# Swapping side chains in an antibody against an Imm1 family immunity protein

Our target is an Imm1 family immunity protein from the Burkholderia cepacia complex.

Here is its sequence: MNGKDCTSVVFSTDGETVFSARGGDDNRYVAFLAIATDDTFFTLIDPDKPDGECVDLVVGEQRGSYSMRQCVARATVIQAALHFCQFGKPDPSLNWQEG

And here is the starting Fv, its heavy chain (HC) and light chain (LC) each numbered sequentially: VH: EVQLVESGGDLVKPGGSLKLSCAASGFKSKFSYYSWVRQTPDKRLEWVATIQTPASILYYPDTVKGRFTISRDNAKNTLYLQMSSLKSEDTAMYYCTRSRMDLPLLKGTIEYWGQGTSVTVSS VL: NIMMTQSPSSLAVSAGEKVTMNCKSSQSLLSSEYGKNYLAWYQQKPGQSPKLLIYWASTRYSGVPDRFTGSGSGTDFTLTISSVQTEDLAVYYCHQNLYLDSSTFGGGTKLEIK

In silico complex, binder last:
Amino acid sequence: MNGKDCTSVVFSTDGETVFSARGGDDNRYVAFLAIATDDTFFTLIDPDKPDGECVDLVVGEQRGSYSMRQCVARATVIQAALHFCQFGKPDPSLNWQEG
Amino acid sequence: EVQLVESGGDLVKPGGSLKLSCAASGFKSKFSYYSWVRQTPDKRLEWVATIQTPASILYYPDTVKGRFTISRDNAKNTLYLQMSSLKSEDTAMYYCTRSRMDLPLLKGTIEYWGQGTSVTVSS
Amino acid sequence: NIMMTQSPSSLAVSAGEKVTMNCKSSQSLLSSEYGKNYLAWYQQKPGQSPKLLIYWASTRYSGVPDRFTGSGSGTDFTLTISSVQTEDLAVYYCHQNLYLDSSTFGGGTKLEIK
């Protein structure tokens, strides 16, 4: 890998609850879980990253500015995705920011 | 019932700074894209900045990147555009807009426009 | 960067006439993932903010009269007004929103009523 891998995954239950992850550049992913019926939004975070700093991530030729705390490793994303596929909920062993 | 109200437009000198506000009310869902779009004196429309709500992801064109910052105060349901290093070509009517966001990742079309706030950058 | 070119820049017609205006993009606006063209048309009447007319190239927004029709796919798009009314005096803009970091308007077509 030459540091240009990009990954985007989306899982949905009955069209109302969604897990989405984007990234892959330098093992940096952004993932969220949205519950449309409750208007609820959880963002997966890495609490070891500094608050208030941002990084640009390029996904599918789109560049966005993301908080460093939103940038999580692939392994964390996979764990969150597997829990979501099984239970349709945020993995309680991981760190989420509601809101 | 839904409303977007811009404020903060003014006359400023080149190199100056200005902060625009957009009060949003009457919208039921937290999920959206809010954008600033400006209309220059020759009537051309230019996208300026986008924030994905709930306040996660920011997007800018190269023309304003590094000079403009979009932000949102969640408690007040108010969006801001902080502008710095202003140039004469930044003279425009600035519109606050709201798009819907189709889940899971569908882009929304700009559905609502405010009335605009006027910014003039002149010596 | 997706360039948007509108033509003509202006035109004048009599009430009741058919009007066609065009919008061309420098690359396809068709999303293979969703099967939609991310092209919208906006109407801006004098002294007003733009208003949404058509989205996904051909879907009329709620409340838009049947005389407005959007068509086209890929890179070539058309807005047609089948029988122009006096209240249709406006500038019409096409807009692409295919990517979140690229959002581009055409230069507009000014419609005048003789």

Every structure and binding effect we discuss is computed rather than measured.

## 1. HC K107Y and LC D101N

Let's begin with a double swap. HC Lys107 grazes target Gln62, while LC Asp101 rests against target Gln62 and Arg63 and hydrogen-bonds to the Arg63 backbone. What K107Y and D101N do to predicted binding is weaken it.

The mutant cannot be placed reliably, so we have no new contacts to read. Losing a negative charge beside an arginine may matter, but we can't separate the swaps. The starting antibody remains the working design.

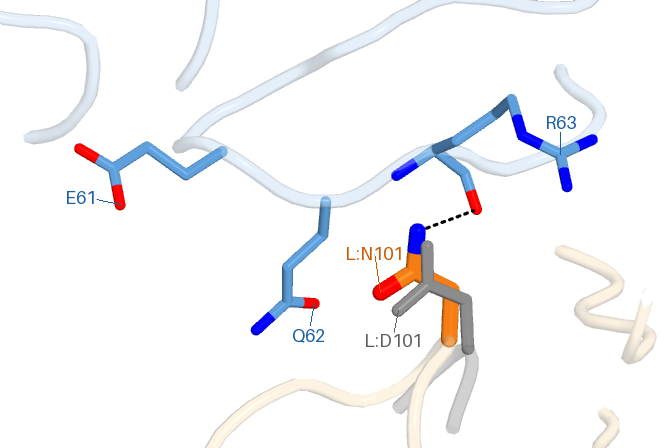
LC D101N beside target Glu61, Gln62 and Arg63, with the old side chain gray, the new one orange and target residues blue. The close-ups each come from a single predicted structure, whose polar contacts are dashed; only those that persist from model to model count as bonds in the text.

## 2. LC E33K

LC Glu33, in CDR-L1, has no lasting contact with the target. Should the binder carry E33K, its affinity is predicted to rise.

The lysine finds no steady partner either, but CDR-L3 shifts its hold. The LC Leu98 backbone gains a hydrogen bond to target Gln62, LC Tyr99 and Asp101 ease off that residue, and Asp101 loses its bond to the target Arg63 backbone. The charge reversal presumably acts indirectly. We keep it.

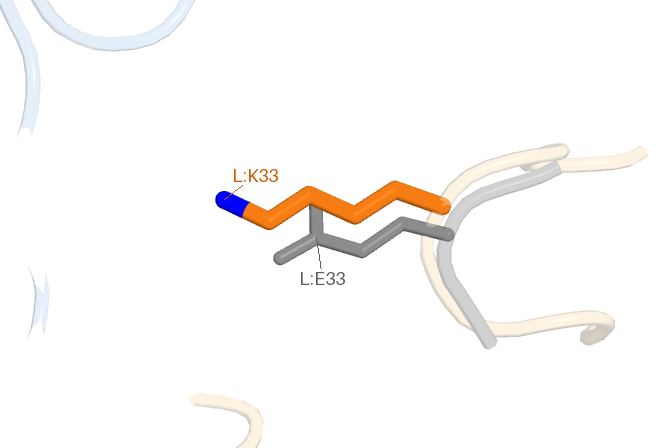
LC E33K, with no target residue near enough to draw.

## 3. HC M101H

Over in CDR-H3, HC Met101 also lacks a steady partner. Make mutant M101H, and predicted binding is enhanced.

The histidine makes no regular contact itself. Elsewhere, LC Asp101 settles against target Arg63 with a salt bridge, and HC Phe31 leaves target Ala34. That charge pair may account for the gain, and M101H joins the working design.

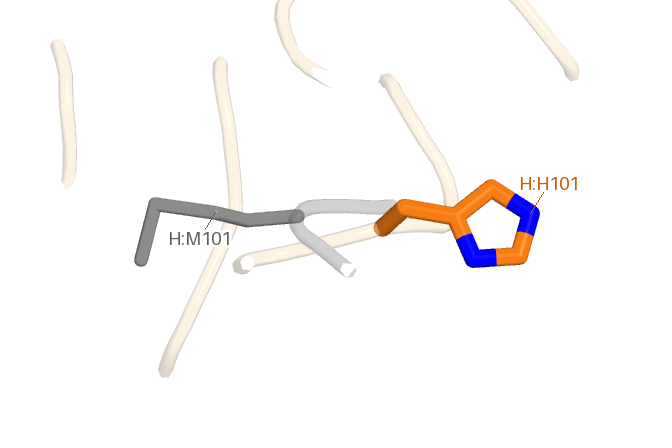
HC M101H, with the old binder laid onto the new pose and no target residue within drawing range.

## 4. HC A55Q and HC S56N

Now to CDR-H2. HC Ala55 lies against target Phe32 and Phe41, its backbone hydrogen-bonded to target Gln70, and HC Ser56 brushes target Ser65 and Gln70. Swapped into the working design, A55Q and S56N boost modelled binding.

Both new amides keep the old partners, so the contacts explain neither the gain nor which swap supplies it. We carry both forward.

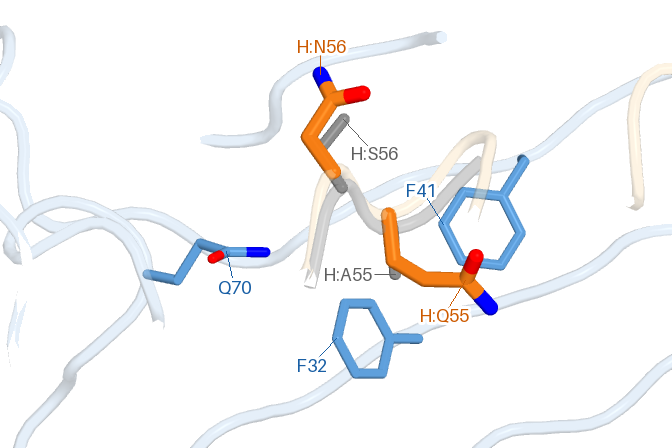
HC A55Q and S56N with target Phe32, Phe41 and Gln70.

## 5. HC P104R

In the working design, HC Pro104 of CDR-H3 holds no consistent contact. Applied to this binder, P104R is predicted to be detrimental to binding.

The arginine picks up no partner, and HC Gln55 comes away from target Phe32. Proline restricts a backbone, so perhaps replacing it unsettles the loops in this setting. We stay with proline.

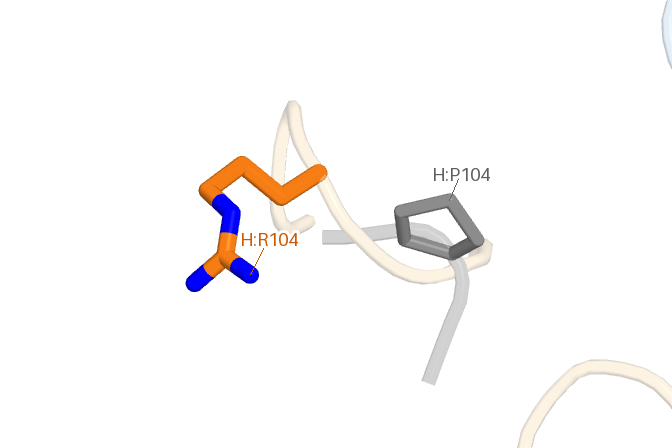
HC P104R, with the old binder laid onto the new pose and no target residue close enough to show.

## 6. HC K107R

Back to HC Lys107, at the edge of target Gln62. Introduce K107R and what you get is essentially no shift in computed binding.

Arginine touches Gln62 just as lightly. One long, positive side chain seems to serve about as well as another here, and the working design stands.

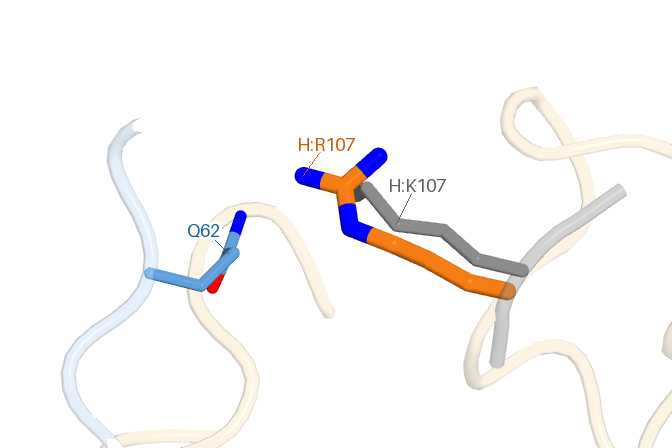
HC K107R next to target Gln62.

## 7. LC Y99R

LC Tyr99, in CDR-L3, skims target Glu61 and Gln62. What Y99R does to binding, by prediction, is weaken it.

The arginine leans on target Gln62, and LC Asp101 regains its Gln62 contact and its hydrogen bond to the target Arg63 backbone. Notice that added contacts need not mean a better design. No salt bridge to target Glu61 appears, and the aromatic ring may have been supporting the loop. Tyrosine stays.

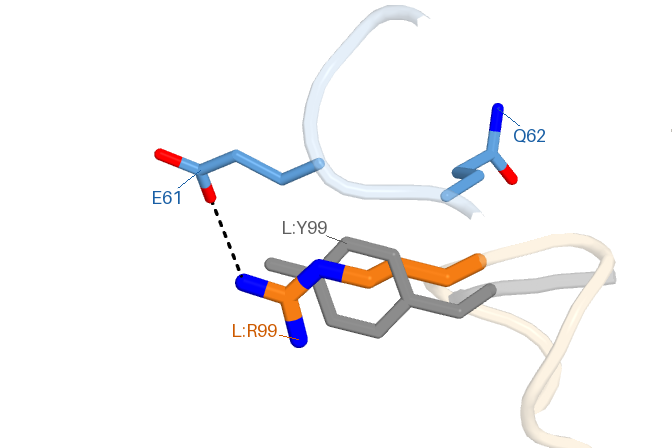
LC Y99R with target Glu61 and Gln62.

## 8. HC F31M

HC Phe31, in CDR-H1, sits against target Asp38 and Phe41. Should the binder carry F31M, its affinity is expected to hold about steady.

Methionine keeps neither contact, but the HC Lys30 backbone gains a hydrogen bond to target Asp39. Loss and gain may roughly cancel. We don't take up the swap.

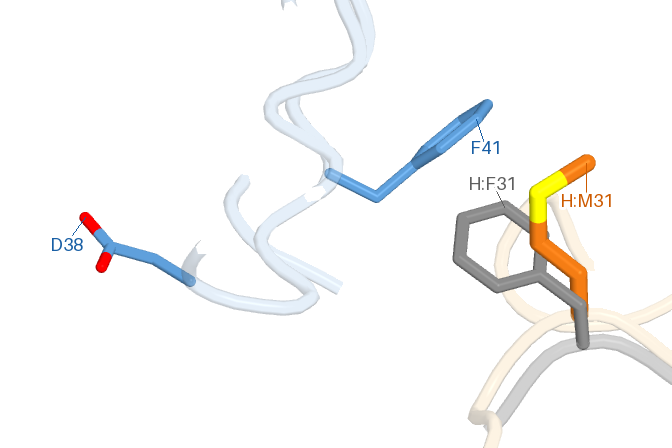
HC F31M with target Asp38 and Phe41.

## 9. HC K30R, HC F31E, HC Y59I and LC D101T

Here we change four residues. HC Lys30 hydrogen-bonds to the target Asp39 backbone, HC Phe31 meets target Asp38 and Phe41, HC Tyr59 lies along target Arg63 and Gly64, and LC Asp101 just reaches Arg63. Make the mutant with K30R, F31E, Y59I and D101T, and predicted binding is greatly diminished.

No dependable pose emerges. A glutamate facing an aspartate and an aromatic ring is a plausible culprit, as is losing the tyrosine's broad face, but no swap is isolated. We keep none.

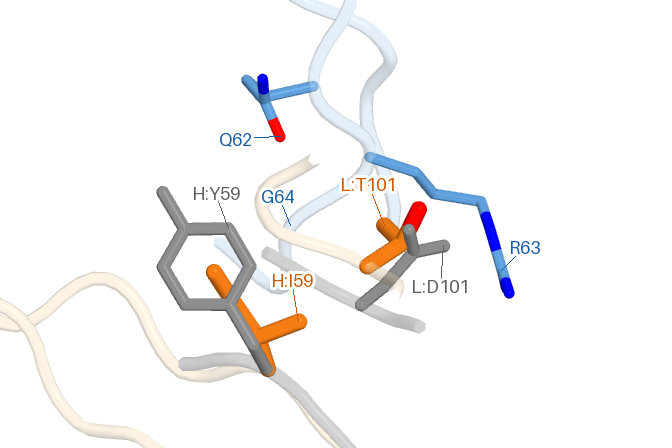
LC D101T and HC Y59I with target Gln62, Arg63 and Gly64, the mutant laid onto the earlier design's pose.

## 10. HC P54V and LC L98G

HC Pro54, in CDR-H2, presses on target Phe41, while LC Leu98, in CDR-L3, only brushes target Gln62. Swapped into the working design, P54V and L98G impair modelled binding.

Valine still meets Phe41 and glycine still brushes Gln62, but HC Gln55 loses Phe41. New hydrogen bonds from HC Ser29 and Lys30 to target Asp39 don't make up the difference, nor does LC Tyr99 settling on Gln62. Poorer packing around Phe41 or a floppier CDR-L3 could be responsible. We drop both swaps.

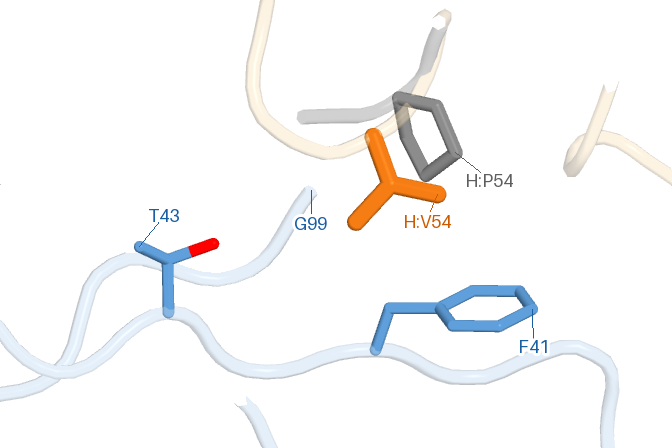
HC P54V with target Phe41, Thr43 and Gly99.

## 11. HC I57T

HC Ile57, also in CDR-H2, nestles against target Tyr66. Applied to this binder, I57T is predicted to be highly detrimental to binding.

Threonine still touches Tyr66 and adds target Gly64. It branches like isoleucine but is smaller and carries a hydroxyl, so the likely cost is poorer nonpolar cover for the ring. Isoleucine stays.

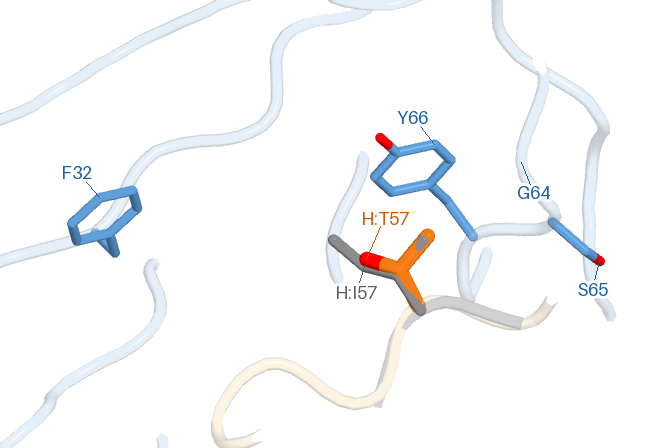
HC I57T with target Phe32, Gly64, Ser65 and Tyr66.

## 12. LC L100I

LC Leu100, in CDR-L3, rests on target Gln62 and hydrogen-bonds to it through its own backbone. Introduce L100I and what you get is a decline in predicted binding.

Isoleucine keeps both interactions. LC Tyr99 and Asp101 also close in on Gln62, and Asp101 bonds to the target Arg63 backbone. These contacts don't explain the decline, though branching nearer the backbone may suit this loop less well. We retain leucine.

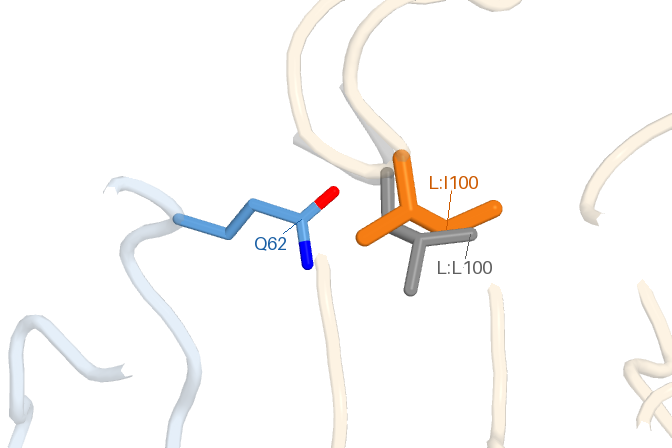
LC L100I beside target Gln62.

## 13. HC I57L

We return to HC Ile57 on target Tyr66, this time with an isomer. What I57L does to computed binding is weaken it severely.

The mutant has no trustworthy pose to inspect. But think about the two replacements: threonine keeps the branch point, leucine keeps the size and greasiness, and neither suffices. This position probably needs both, so we leave it alone.

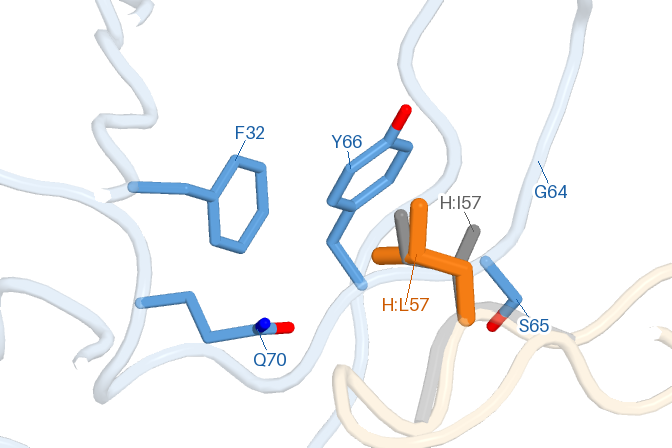
HC I57L laid onto the earlier design's pose, with target Phe32, Gly64, Ser65, Tyr66 and Gln70.

## 14. HC K30Q, HC F31I, HC P104R and HC L106I

In CDR-H1, HC Lys30 bonds to the target Asp39 backbone and HC Phe31 contacts target Asp38 and Phe41. In CDR-H3, HC Pro104 and Leu106 have no steady partners. Should the binder carry K30Q, F31I, P104R and L106I, its affinity is predicted to rise.

HC Gln30 keeps the bond to Asp39, adds one through its own backbone and lies against that residue, which HC Ser29 now bonds to as well. HC Ile31 retains Phe41. HC Arg104 and Ile106 remain unengaged, but HC Leu103 meets target Phe32 as HC Gln55 leaves it.

A closer fit around Asp39 may help, although no single swap can take the credit. Remember that P104R alone is unfavorable in mutant 5, so here it may be offset or may behave differently. All four enter the working design.

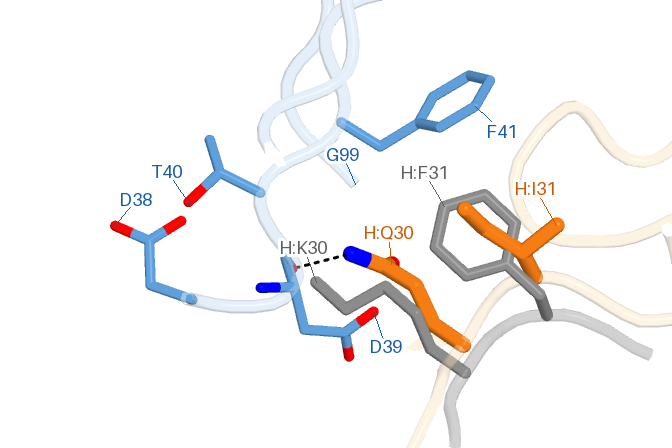
HC K30Q and F31I with target Asp38, Asp39, Thr40, Phe41 and Gly99.

## 15. HC K107R and LC D101G

HC Lys107 makes glancing contact with target Gln62, as LC Asp101 does with target Arg63. Make the mutant with K107R and D101G, and modelled binding is sharply diminished.

Both new residues merely graze Gln62. Since K107R alone is about neutral in an earlier background, suspicion falls on D101G, which removes a negative charge near Arg63 and may loosen the loop. We keep neither.

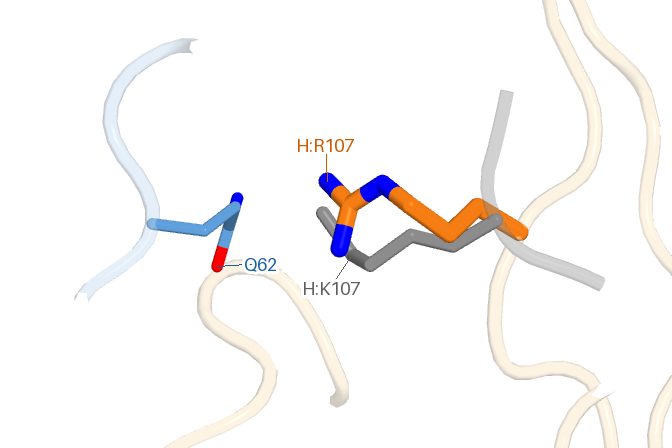
HC K107R alongside target Gln62.

## What this target wants from a binder

The best design overall is mutant 14, carrying HC K30Q, F31I, A55Q, S56N, M101H, P104R and L106I, plus LC E33K. It is predicted to bind far better than the start, with moderate confidence in the modelled interface.

Here is its sequence: VH: EVQLVESGGDLVKPGGSLKLSCAASGFKSQISYYSWVRQTPDKRLEWVATIQTPQNILYYPDTVKGRFTISRDNAKNTLYLQMSSLKSEDTAMYYCTRSRHDLRLIKGTIEYWGQGTSVTVSS VL: NIMMTQSPSSLAVSAGEKVTMNCKSSQSLLSSKYGKNYLAWYQQKPGQSPKLLIYWASTRYSGVPDRFTGSGSGTDFTLTISSVQTEDLAVYYCHQNLYLDSSTFGGGTKLEIK

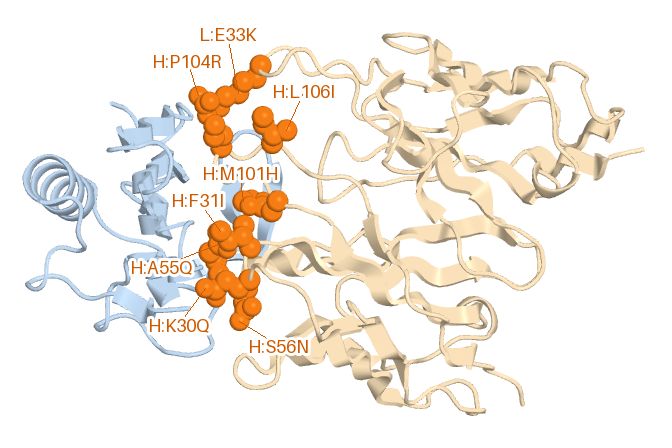
The whole final complex, with the target pale blue, the binder pale orange and side chains that differ from the start as orange spheres.

So what do the predictions favor? First, they favor CDR-H2 running along the target strand from Arg63 to Tyr66. That means isoleucine at HC 57 against Tyr66, the HC Leu58 backbone paired with that of target Ser65, and HC Tyr59 over target Arg63 and Gly64. Framework HC Lys65 adds a salt bridge to target Asp56.

Second, they favor covering the target's aromatic rings, with HC Ile31, Pro54 and Gln55 around Phe41 and HC Leu103 on Phe32. Alongside, neutral polar residues, HC Ser29 and Gln30, suit target Asp39.

Third, they favor a CDR-L3 that offers target Gln62 backbone hydrogen bonds from LC Leu98 and Leu100, with tyrosine kept at LC 99. Aspartate probably belongs at LC 101, though it is never swapped alone.

The predictions argue against threonine or leucine at HC 57, arginine at LC 99, isoleucine at LC 100 and, less certainly, glycine in CDR-L3. Further positive charge also deserves caution where HC Lys65 already nears target Arg63 and LC Lys33 nears target Arg22. Above all, they favor preserving side-chain shape against target Tyr66 and Gln62, where even trading leucine and isoleucine lowers predicted binding.